The target was a ribosomal protein eL8/eL30/eS12/Gadd45 domain-containing protein.

Target sequence: MLSEEIQSAVKGKNAVIGYKESVKFIKLSSPKLIVVANNIQQEKREEIEQNAKLSKSGFEIFEGTSRELGTFCGVPYPVSVLVVKG

Starting antibody Fv, numbered sequentially along the heavy (H:) and light (L:) chains: VH: QVQLQQSGPRLVRPSQTLSLTCAISGDSVDSDYIEWSWIRQSPSRGLEWLGRTAYLESWYNDYAVSVKSRITVNPDTSRNQFTLQLNSVTPEDTALYYCARVQLIPLYGSAIFDYWGQGTLVTVSS VL: QSALTQPASVSGSPGQSITISCTGTSSNVRLIKYVSWYQQHPDKAPKVLLYEVSKRPSGVSSRFSGSKSGNTASLTISGLQAEDQADYHCSSALNSSTQVFGGGTKLTVL

Here is the predicted structure of the unmutated complex.
């Protein structure tokens, strides 16, 4: 399940959390999975999807807002994008 | 050196709007991984976090459930400040009000209230 | 009431060690994961003492230490001094949207 994969990656310190850090990782590496919150701005989502295609990474939409994803990841701020490293 | 300077009226009548301003020097209201919060303090409730404004990839605001229906926190990048607006006040809103900078470190982790304004005692009374 | 519970007061004599507790609810273990602590002298704004449970910012004495066990974070002040007389507050995030403070603890140095 997506939620279990995210939790495992965060617990194992195998996740990059946050828009800016995730975009940096995507451009420099080939992530296993890119996850976006369901309320991400459309322009940012389209950029992320394009980068996912180029890096042949998985792409999933989290069933929740950036605030819900941030809470799910255990951080004190909203998260619109995260990455599971390969 | 970061400094937060508060201003605003100290007496507000019941049912009116409490408005306070926090001017920032030595940092920017839109700095990455920095949040700007309002906190109030009273003998009966101690420190009570009220809400925040922050810019990380866009502006976001969050408010404590207890005041969510009455509160607005707004940034002003042109004046490098942020404001508190609390509507429909009652005597229970009488408190010492602080603004604070909140540093988010590390990325997975914690929020630190590292710089505080001088405090403004606001009395809500007829 | 706050989701973080502190004793209302504690006291100690100069040179002793004291501990101030900050307890989350059993249903929200996240509250204690990244606790921070603040010292507040009378008529002054709070000042950060510890973050991430036990880390000290530059300039904070090593007499202040932090730990956690279960749902409880603890601030320990060793070698108690008169200037340690103050209010002490813990803080943590409830979630990605909300911060909270404990009710506060008044430390009296006897």
């Amino acid at each position: 399940m997506l939620s279990e994969e995210i939790q495992s990656a965060v617990k194992g310190k195998n996740a990059v959390i946050g828009y800016k850090e995730s975009v940096k990782f995507i451009k420099l590496s080939s992530p296993k999975l890119i996850v976006v919150a369901n309320n991400i701005q459309q322009e940012k989502r389209e950029e992320i999807e394009q980068n996912a295609k180029l890096s042949k990474s998985g792409f999933e939409i989290f069933e929740g807002t950036s605030r819900e994803l941030g809470t799910f990841c255990g951080v004190p701020y909203p998260v619109s994008v995260l990455v599971v490293k390969g | 050196q970061v400094q937060l300077q508060q201003s605003g009226p100290r007496l507000v009548r019941p049912s009116q709007t409490l408005s306070l301003t926090c001017a920032i020097s030595g940092d920017s209201v839109d700095s990455d991984y920095i949040e700007w919060s309002w906190i109030r303090q009273s003998p009966s409730r101690g420190l009570e976090w009220l809400g925040r404004t922050a810019y990380l990839e866009s502006w976001y605001n969050d408010y404590a459930v207890s005041v969510k229906s009455r509160i607005t926190v707004n940034p002003d990048t042109s004046r490098n400040q942020f404001t508190l607006q609390l509507n429909s006040v009652t005597p229970e809103d009488t408190a010492l009000y602080y603004c604070a900078r909140v540093q988010l470190i590390p990325l997975y982790g914690s929020a630190i209230f590292d710089y505080w304004g001088q405090g403004t005692l606001v009395t809500v009374s007829s | 009431q706050s989701a973080l519970t502190q004793p209302a007061s504690v006291s100690g004599s100069p040179g002793q060690s004291i501990t101030i507790s900050c307890t989350g609810t059993s249903s929200n273990v996240r509250l204690i994961k990244y606790v921070s602590w603040y010292q507040q002298h009378p008529d002054k704004a709070p000042k950060v003492l510890l973050y991430e449970v036990s880390k000290r910012p530059s300039g904070v004495s090593s007499r202040f230490s932090g730990s956690k066990s279960g749902n409880t974070a603890s601030l320990t002040i060793s070698g108690l001094q008169a200037e340690d007389q103050a209010d002490y507050h813990c803080s943590s995030a409830l979630n990605s949207s909300t911060q909270v403070f404990g009710g506060g603890t008044k430390l009296t140095v006897l």

All structures and binding outcomes here were computed, and none was measured.

## Round 1: H:Y108I and L:N95I

Owing to H:Y108I and L:N95I, the modelled complex weakened sharply. In CDR-H3, H:Tyr108 had hydrogen-bonded to the backbone of target Ala15 and rested against Ile17 (target residues carry no prefix). In CDR-L3, L:Asn95 had lain against Thr71. Isoleucine offers no side-chain hydrogen bond, but the variant could not be placed reliably, so the cause stayed open. The starting design remained the parent sequence.

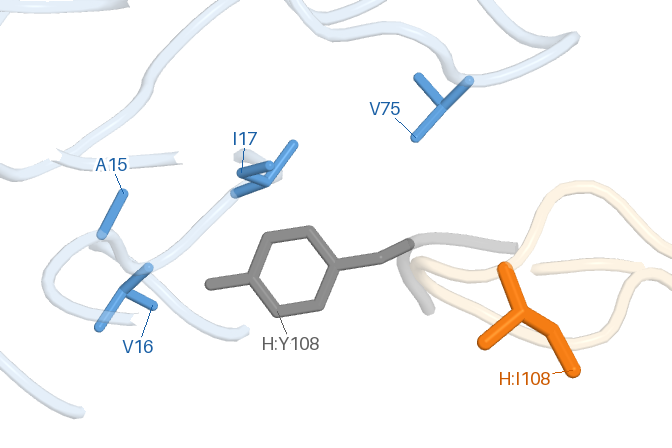
H:Y108I beside target Ala15, Ile17 and Val75, with the old side chain gray, the new one orange and target residues blue. These views use one predicted model apiece and draw its polar contacts as dashes; the text follows the consensus of the predictions, so the two can differ.

## Round 2: L:N95Y

On this prediction, L:N95Y would make binding much weaker than in the parent sequence. No dependable pose emerged. Since this edit stood alone, it marked the position as sensitive, perhaps because a bulky ring could not fit where the small amide had met Thr71.

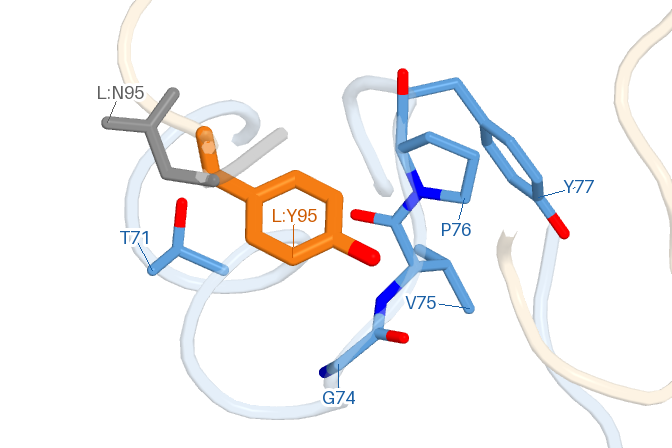
L:N95Y laid onto the parent's pose, near target Thr71, Pro76 and Tyr77.

## Round 3: H:Y60T and H:L107K

In the model, H:Y60T with H:L107K appeared to compromise binding severely. H:Tyr60 in CDR-H2 had covered Pro78, and H:Leu107 in CDR-H3 had leaned on Glu21. A lysine might have paired with that glutamate, but no trustworthy pose was available to show this or to separate the edits.

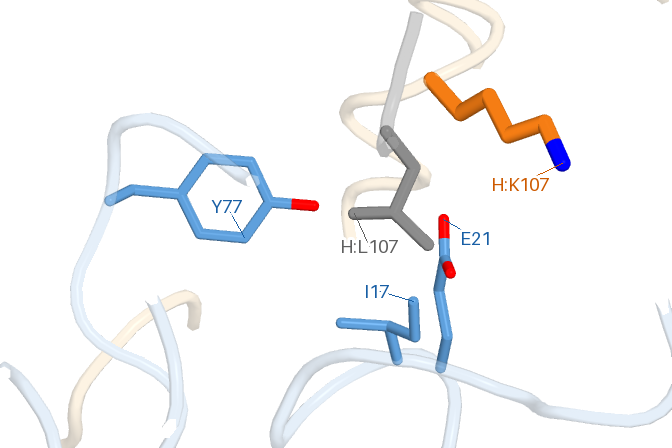
H:L107K with target Ile17, Glu21 and Tyr77.

## Round 4: L:S97W and L:Q99L

Against the target, the form carrying L:S97W and L:Q99L was predicted to perform better than the parent sequence. In CDR-L3, L:Ser97 had only grazed Arg67, whereas tryptophan spread across Arg67, Pro76, Tyr77 and Pro78 and hydrogen-bonded to Thr71. L:Leu99 made no lasting contact where glutamine had brushed Pro76.

The pose shifted, giving H:Tyr33 a hydrogen bond to Glu21 and costing H:Arg52 its bond to the Pro76 backbone. Broader packing was a plausible reason for the gain, though neither edit was isolated. Both were carried forward.

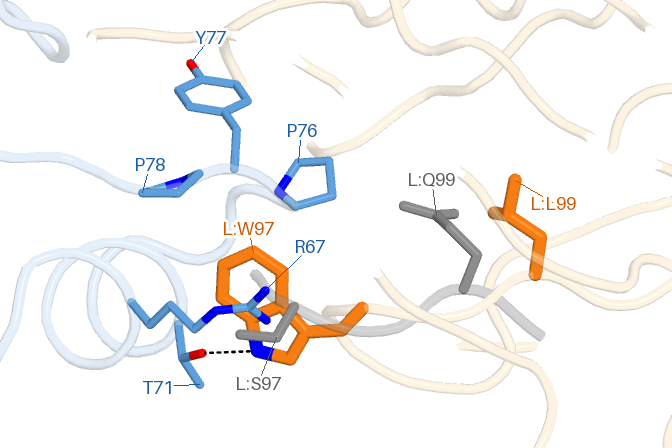
L:S97W and L:Q99L with target Arg67, Thr71 and Pro76 to Pro78.

## Round 5: H:Y108T and L:W97S

For H:Y108T with L:W97S, the computed call was weaker binding than in the parent sequence. H:Tyr108 no longer held a stable contact in the parent, and threonine made none either. L:Ser97 again only skimmed Arg67, and although the H:Arg52 bond returned, H:Leu104 and H:Pro106 came away from Pro76 and Tyr77, respectively. Lost packing may have outweighed the recovered contacts.

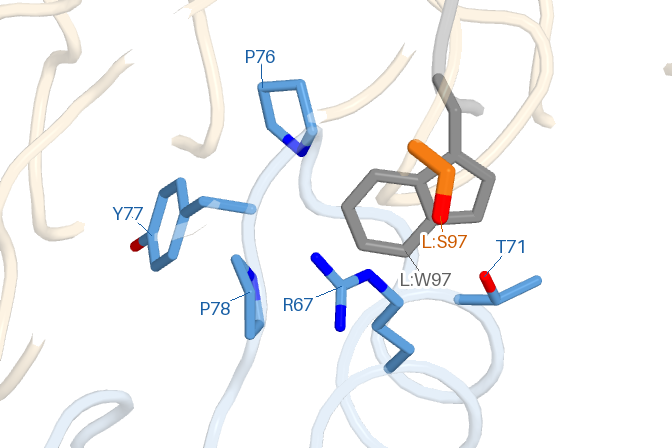
L:W97S with target Arg67, Thr71 and Pro76 to Pro78.

## Round 6: H:Y108Q and L:W97M

With H:Y108Q and L:W97M, the predicted complex strengthened. H:Gln108 lightly touched Val75 to Tyr77, while L:Met97 kept only the tryptophan's packing against Arg67. New hydrogen bonds joined H:Arg52 to the Pro76 backbone, H:Glu57 to the Tyr19 backbone and the H:Leu107 backbone to Tyr77, although H:Glu57 lost its salt bridge to Lys44.

Flexible methionine may have preserved useful packing while letting its neighbours settle, but the credit belonged to the pair. Both entered the parent sequence.

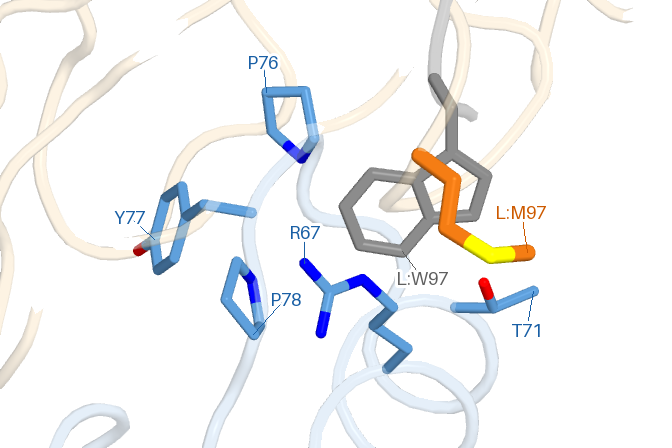
L:W97M with target Arg67, Thr71 and Pro76 to Pro78.

## Round 7: H:A111G and L:Y34F

The prediction was that H:A111G and L:Y34F would make binding far weaker. H:Ala111 in CDR-H3 had sat against Pro76, and L:Tyr34 in CDR-L1 had just reached Gly74. Only a methyl and a hydroxyl were removed, yet the variant had no reliable pose. Either group might have supported the shape of its loop.

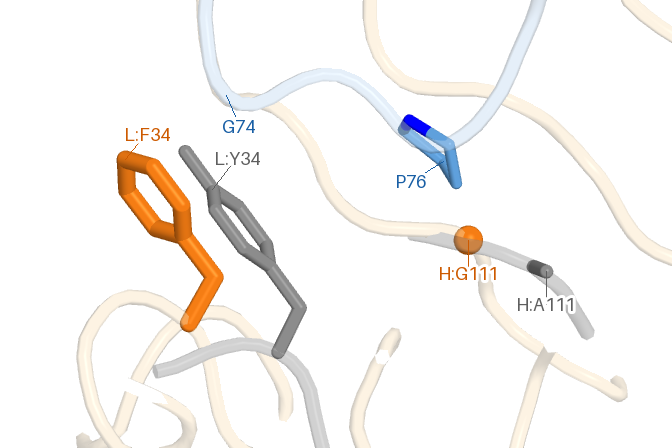
H:A111G and L:Y34F with target Gly74 and Pro76.

## Round 8: H:D32W

As computed, H:D32W appeared to impair binding greatly. H:Asp32 in CDR-H1 had formed a salt bridge with Lys20. Tryptophan still lay against that lysine but could not pair with its charge, which suggested that nonpolar surface was a poor substitute for a small acid here.

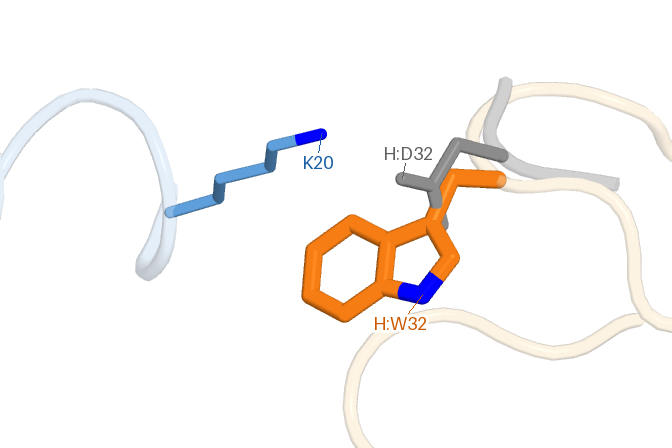
H:D32W with target Lys20.

## Round 9: H:D32K and H:I105L

The H:D32K and H:I105L form performed far worse than the parent sequence in the model. H:Lys32 exchanged the salt bridge to Lys20 for one to Glu21, and H:Leu105 in CDR-H3 lost isoleucine's faint touch on Tyr77. H:Tyr33 and H:Leu107 also lost contacts with Tyr77, as did H:Ala111 with Pro76. The new charge pair apparently could not make up for this loosening.

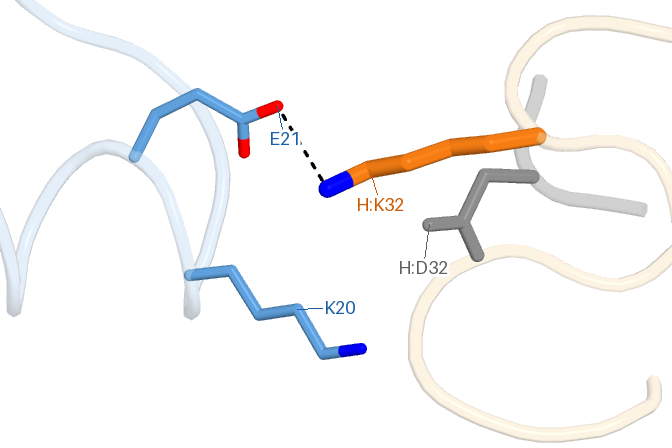
H:D32K with target Lys20 and Glu21.

## Round 10: H:L56V and L:L99T

For H:L56V with L:L99T, predicted binding was greatly weakened. H:Leu56 in CDR-H2 had pressed against Tyr77, while L:Leu99 by then lay at the edge of Pro76. The shorter valine may have failed to reach the tyrosine ring, but with two edits and an uncertain pose this remained a guess.

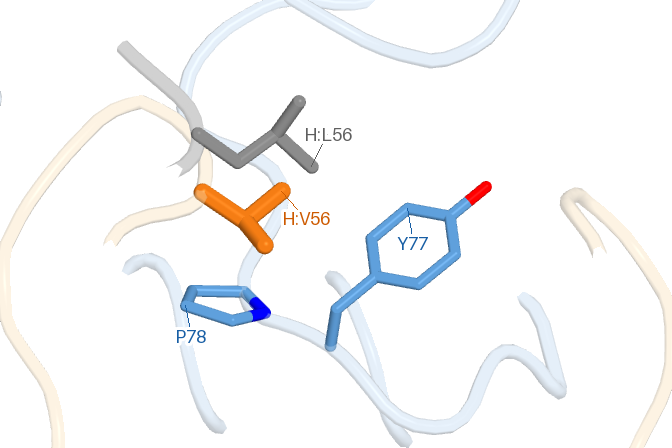
H:L56V with target Tyr77 and Pro78.

## Round 11: H:Y60W and L:R30N

Owing to H:Y60W and L:R30N, the computed complex became much weaker. H:Trp60 kept the tyrosine's contact with Pro78 and added one with Arg67. In CDR-L1, L:Asn30 lost the arginine's glancing contacts with Gln7 and Phe72 to Gly74. These modest changes did not explain so large a drop.

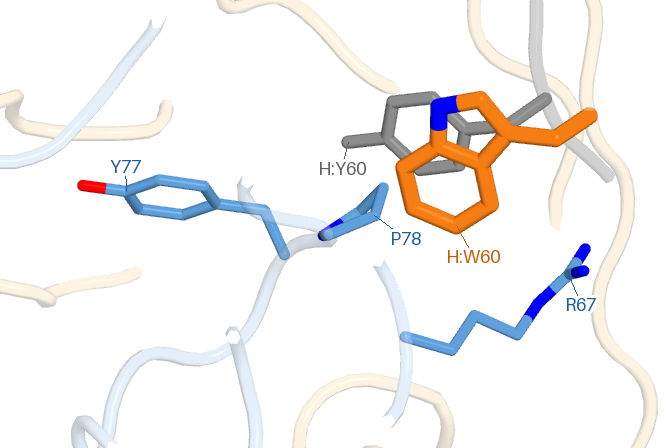
H:Y60W with target Arg67, Tyr77 and Pro78.

## Round 12: H:E35W and H:E57W

On this prediction, H:E35W and H:E57W would weaken binding drastically. H:Glu35 in CDR-H1 had only skirted Pro76 and Tyr77. H:Glu57 in CDR-H2 had lain against Tyr19 and hydrogen-bonded to its backbone, to Ser80 and, through its own backbone, to Lys44. Two large rings in place of acids probably disrupted both fit and polar pairing, though no credible pose was found.

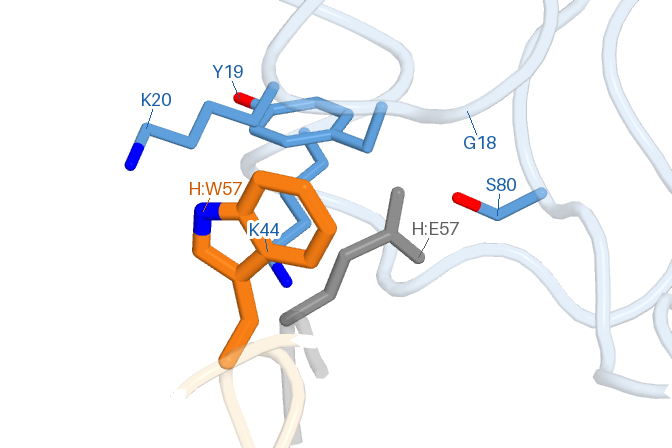
H:E57W laid onto the parent's pose, near target Tyr19, Lys44 and Ser80.

## Round 13: H:A54M

In the model, H:A54M appeared to boost binding. H:Ala54 in CDR-H2 had made no consistent contact, whereas methionine reached Tyr77. Its long, sulfur-containing side chain suits aromatic rings and probably filled unused space. H:Tyr60 also gained a hydrogen bond to Ser66 and packing against Arg67, and L:Ser96 bonded backbone to backbone with Tyr77, while H:Ala111 left Pro76. The edit was kept.

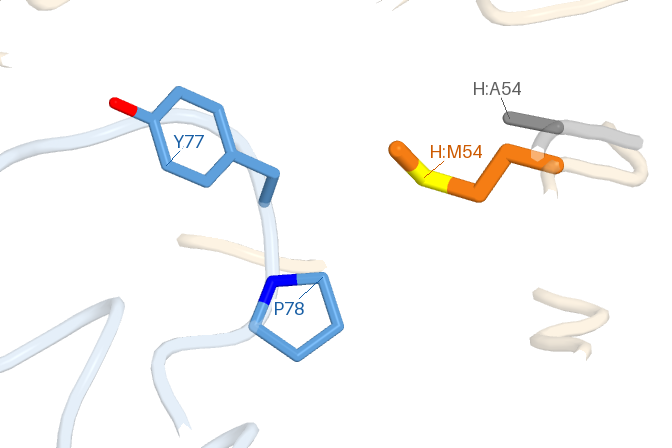
H:A54M with target Tyr77 and Pro78.

## Round 14: H:L107G

Against the target, the H:L107G form was predicted to outperform the parent sequence. Leucine had rested on Ile17 and hydrogen-bonded through its backbone to Tyr77. Glycine kept only the bond, and H:Glu57 lost its bond to the Tyr19 backbone. Contacts therefore did not explain the gain, although glycine may have eased strain in CDR-H3. The edit was carried forward.

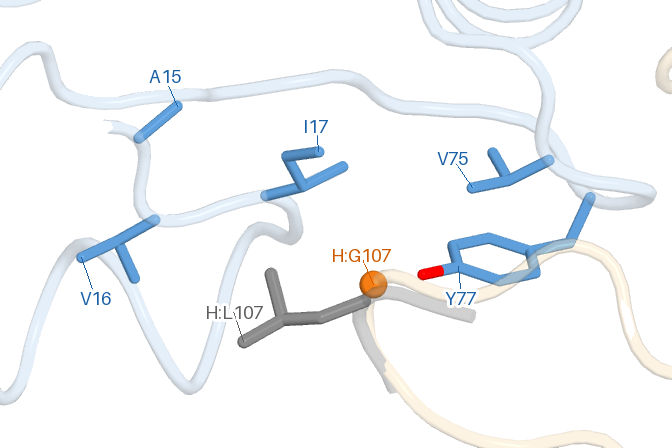
H:L107G with target Ile17, Val75 and Tyr77.

## Round 15: H:Y60E

For H:Y60E, the computed call was binding about equal to that of the parent sequence. Glutamate stayed against Pro78 and traded the tyrosine's Ser66 hydrogen bond and Arg67 packing for a salt bridge to Arg67. H:Glu57 also regained its salt bridge to Lys44. Charge pairing seemed to offset the lost ring, and the parent kept H:Tyr60.

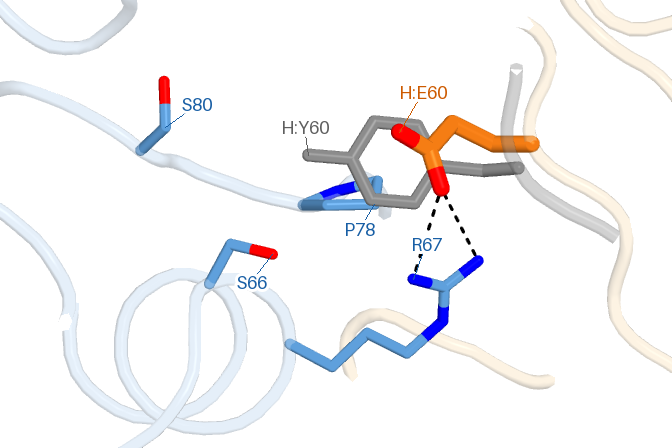
H:Y60E with target Ser66, Arg67 and Pro78.

## Round 16: H:Q108T and L:R30G

With H:Q108T and L:R30G, the modelled complex held about as well as before. H:Thr108, like glutamine, only brushed the loop around Val75. L:Arg30 had by then hydrogen-bonded to the Thr71 backbone and lain against Gly74, and glycine did neither. Those contacts were either dispensable or compensated, possibly by new packing of H:Pro106 against Glu21. Neither edit was kept.

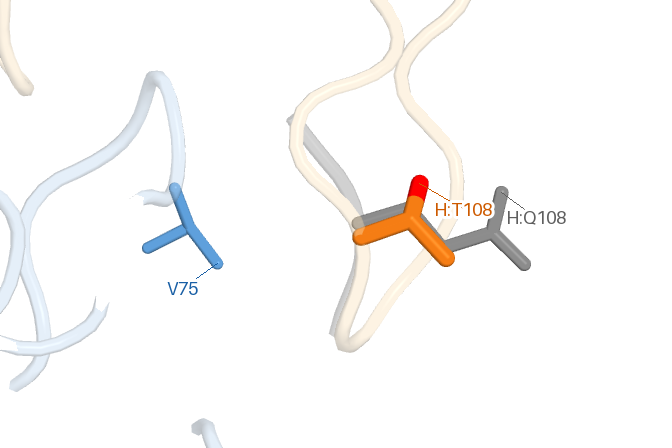
H:Q108T with target Val75.

## Round 17: H:E57S and L:R30G

The prediction was that H:E57S and L:R30G would make binding much weaker. No reliable pose remained. H:Glu57 had packed against Tyr19 and Lys44 and hydrogen-bonded to Ser80, a reach that serine probably lacked. Because losing the L:Arg30 contacts had been tolerated in round 16, H:E57S was the likelier cause, though it was never tested alone.

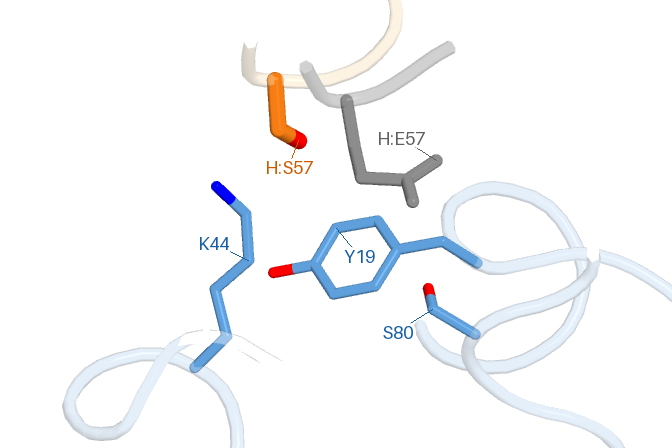
H:E57S laid onto the parent's pose, near target Tyr19, Lys44 and Ser80.

## Round 18: L:S96E

As computed, L:S96E appeared to compromise binding. L:Ser96 in CDR-L3 had nestled against Gly70, Thr71 and Tyr77, hydrogen-bonding to Thr71 and to the backbones of Arg67 and Tyr77. Glutamate held no stable contact, presumably being too large for that niche. L:Asn95 and L:Met97 picked up contacts around Thr71, which may have cushioned the loss. The parent sequence stood.

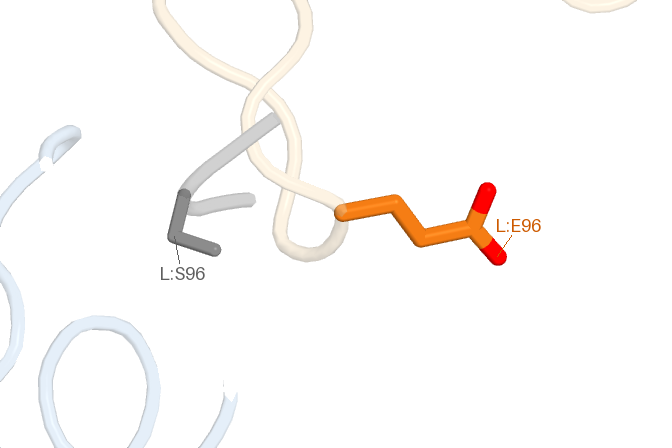
L:S96E with the old binder laid onto the new pose and no target residue near enough to draw.

## The best design and what the predictions favored

The best design came from round 14 and was predicted to bind far better than the start, with a confidently modelled interface. It differed from the start by H:A54M, H:L107G, H:Y108Q, L:S97M and L:Q99L.

Final sequence: VH: QVQLQQSGPRLVRPSQTLSLTCAISGDSVDSDYIEWSWIRQSPSRGLEWLGRTMYLESWYNDYAVSVKSRITVNPDTSRNQFTLQLNSVTPEDTALYYCARVQLIPGQGSAIFDYWGQGTLVTVSS VL: QSALTQPASVSGSPGQSITISCTGTSSNVRLIKYVSWYQQHPDKAPKVLLYEVSKRPSGVSSRFSGSKSGNTASLTISGLQAEDQADYHCSSALNSMTLVFGGGTKLTVL

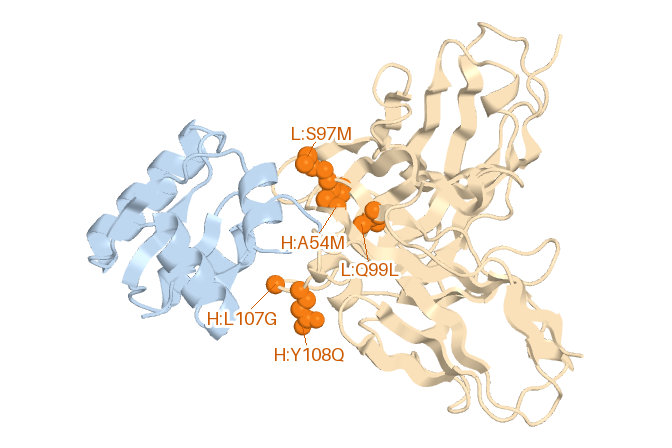
The whole final complex, with the target pale blue, the binder pale orange and side chains that differ from the start as orange spheres.

The predictions favored a binder that surrounded the target's Pro76 to Pro78 loop with nonpolar and aromatic side chains. H:Tyr33, H:Met54, H:Leu56 and H:Leu104 enclosed Tyr77, L:Ala93 met Pro76, and H:Tyr60 covered Pro78. H:Arg52 and the backbone of H:Gly107 added hydrogen bonds to this loop.

Along the helix bearing Arg67 and Thr71, the preferred residues were the small, polar L:Asn95 and L:Ser96, followed by the flexible L:Met97. The target's basic residues were met by acids: H:Asp32 at Lys20, framework H:Asp62 at Arg67, and H:Glu57 among Lys44, Tyr19 and Ser80.

There was some latitude at H:Tyr60, which accepted glutamate, and at H:Gln108 and L:Arg30, which accepted threonine and glycine together. The clearest things to avoid were large rings in place of H:Asp32 or L:Asn95 and a long acid in place of L:Ser96. Paired edits also argued, less directly, against replacing H:Glu57, shortening H:Leu56, or trimming H:Ala111 and L:Tyr34 together.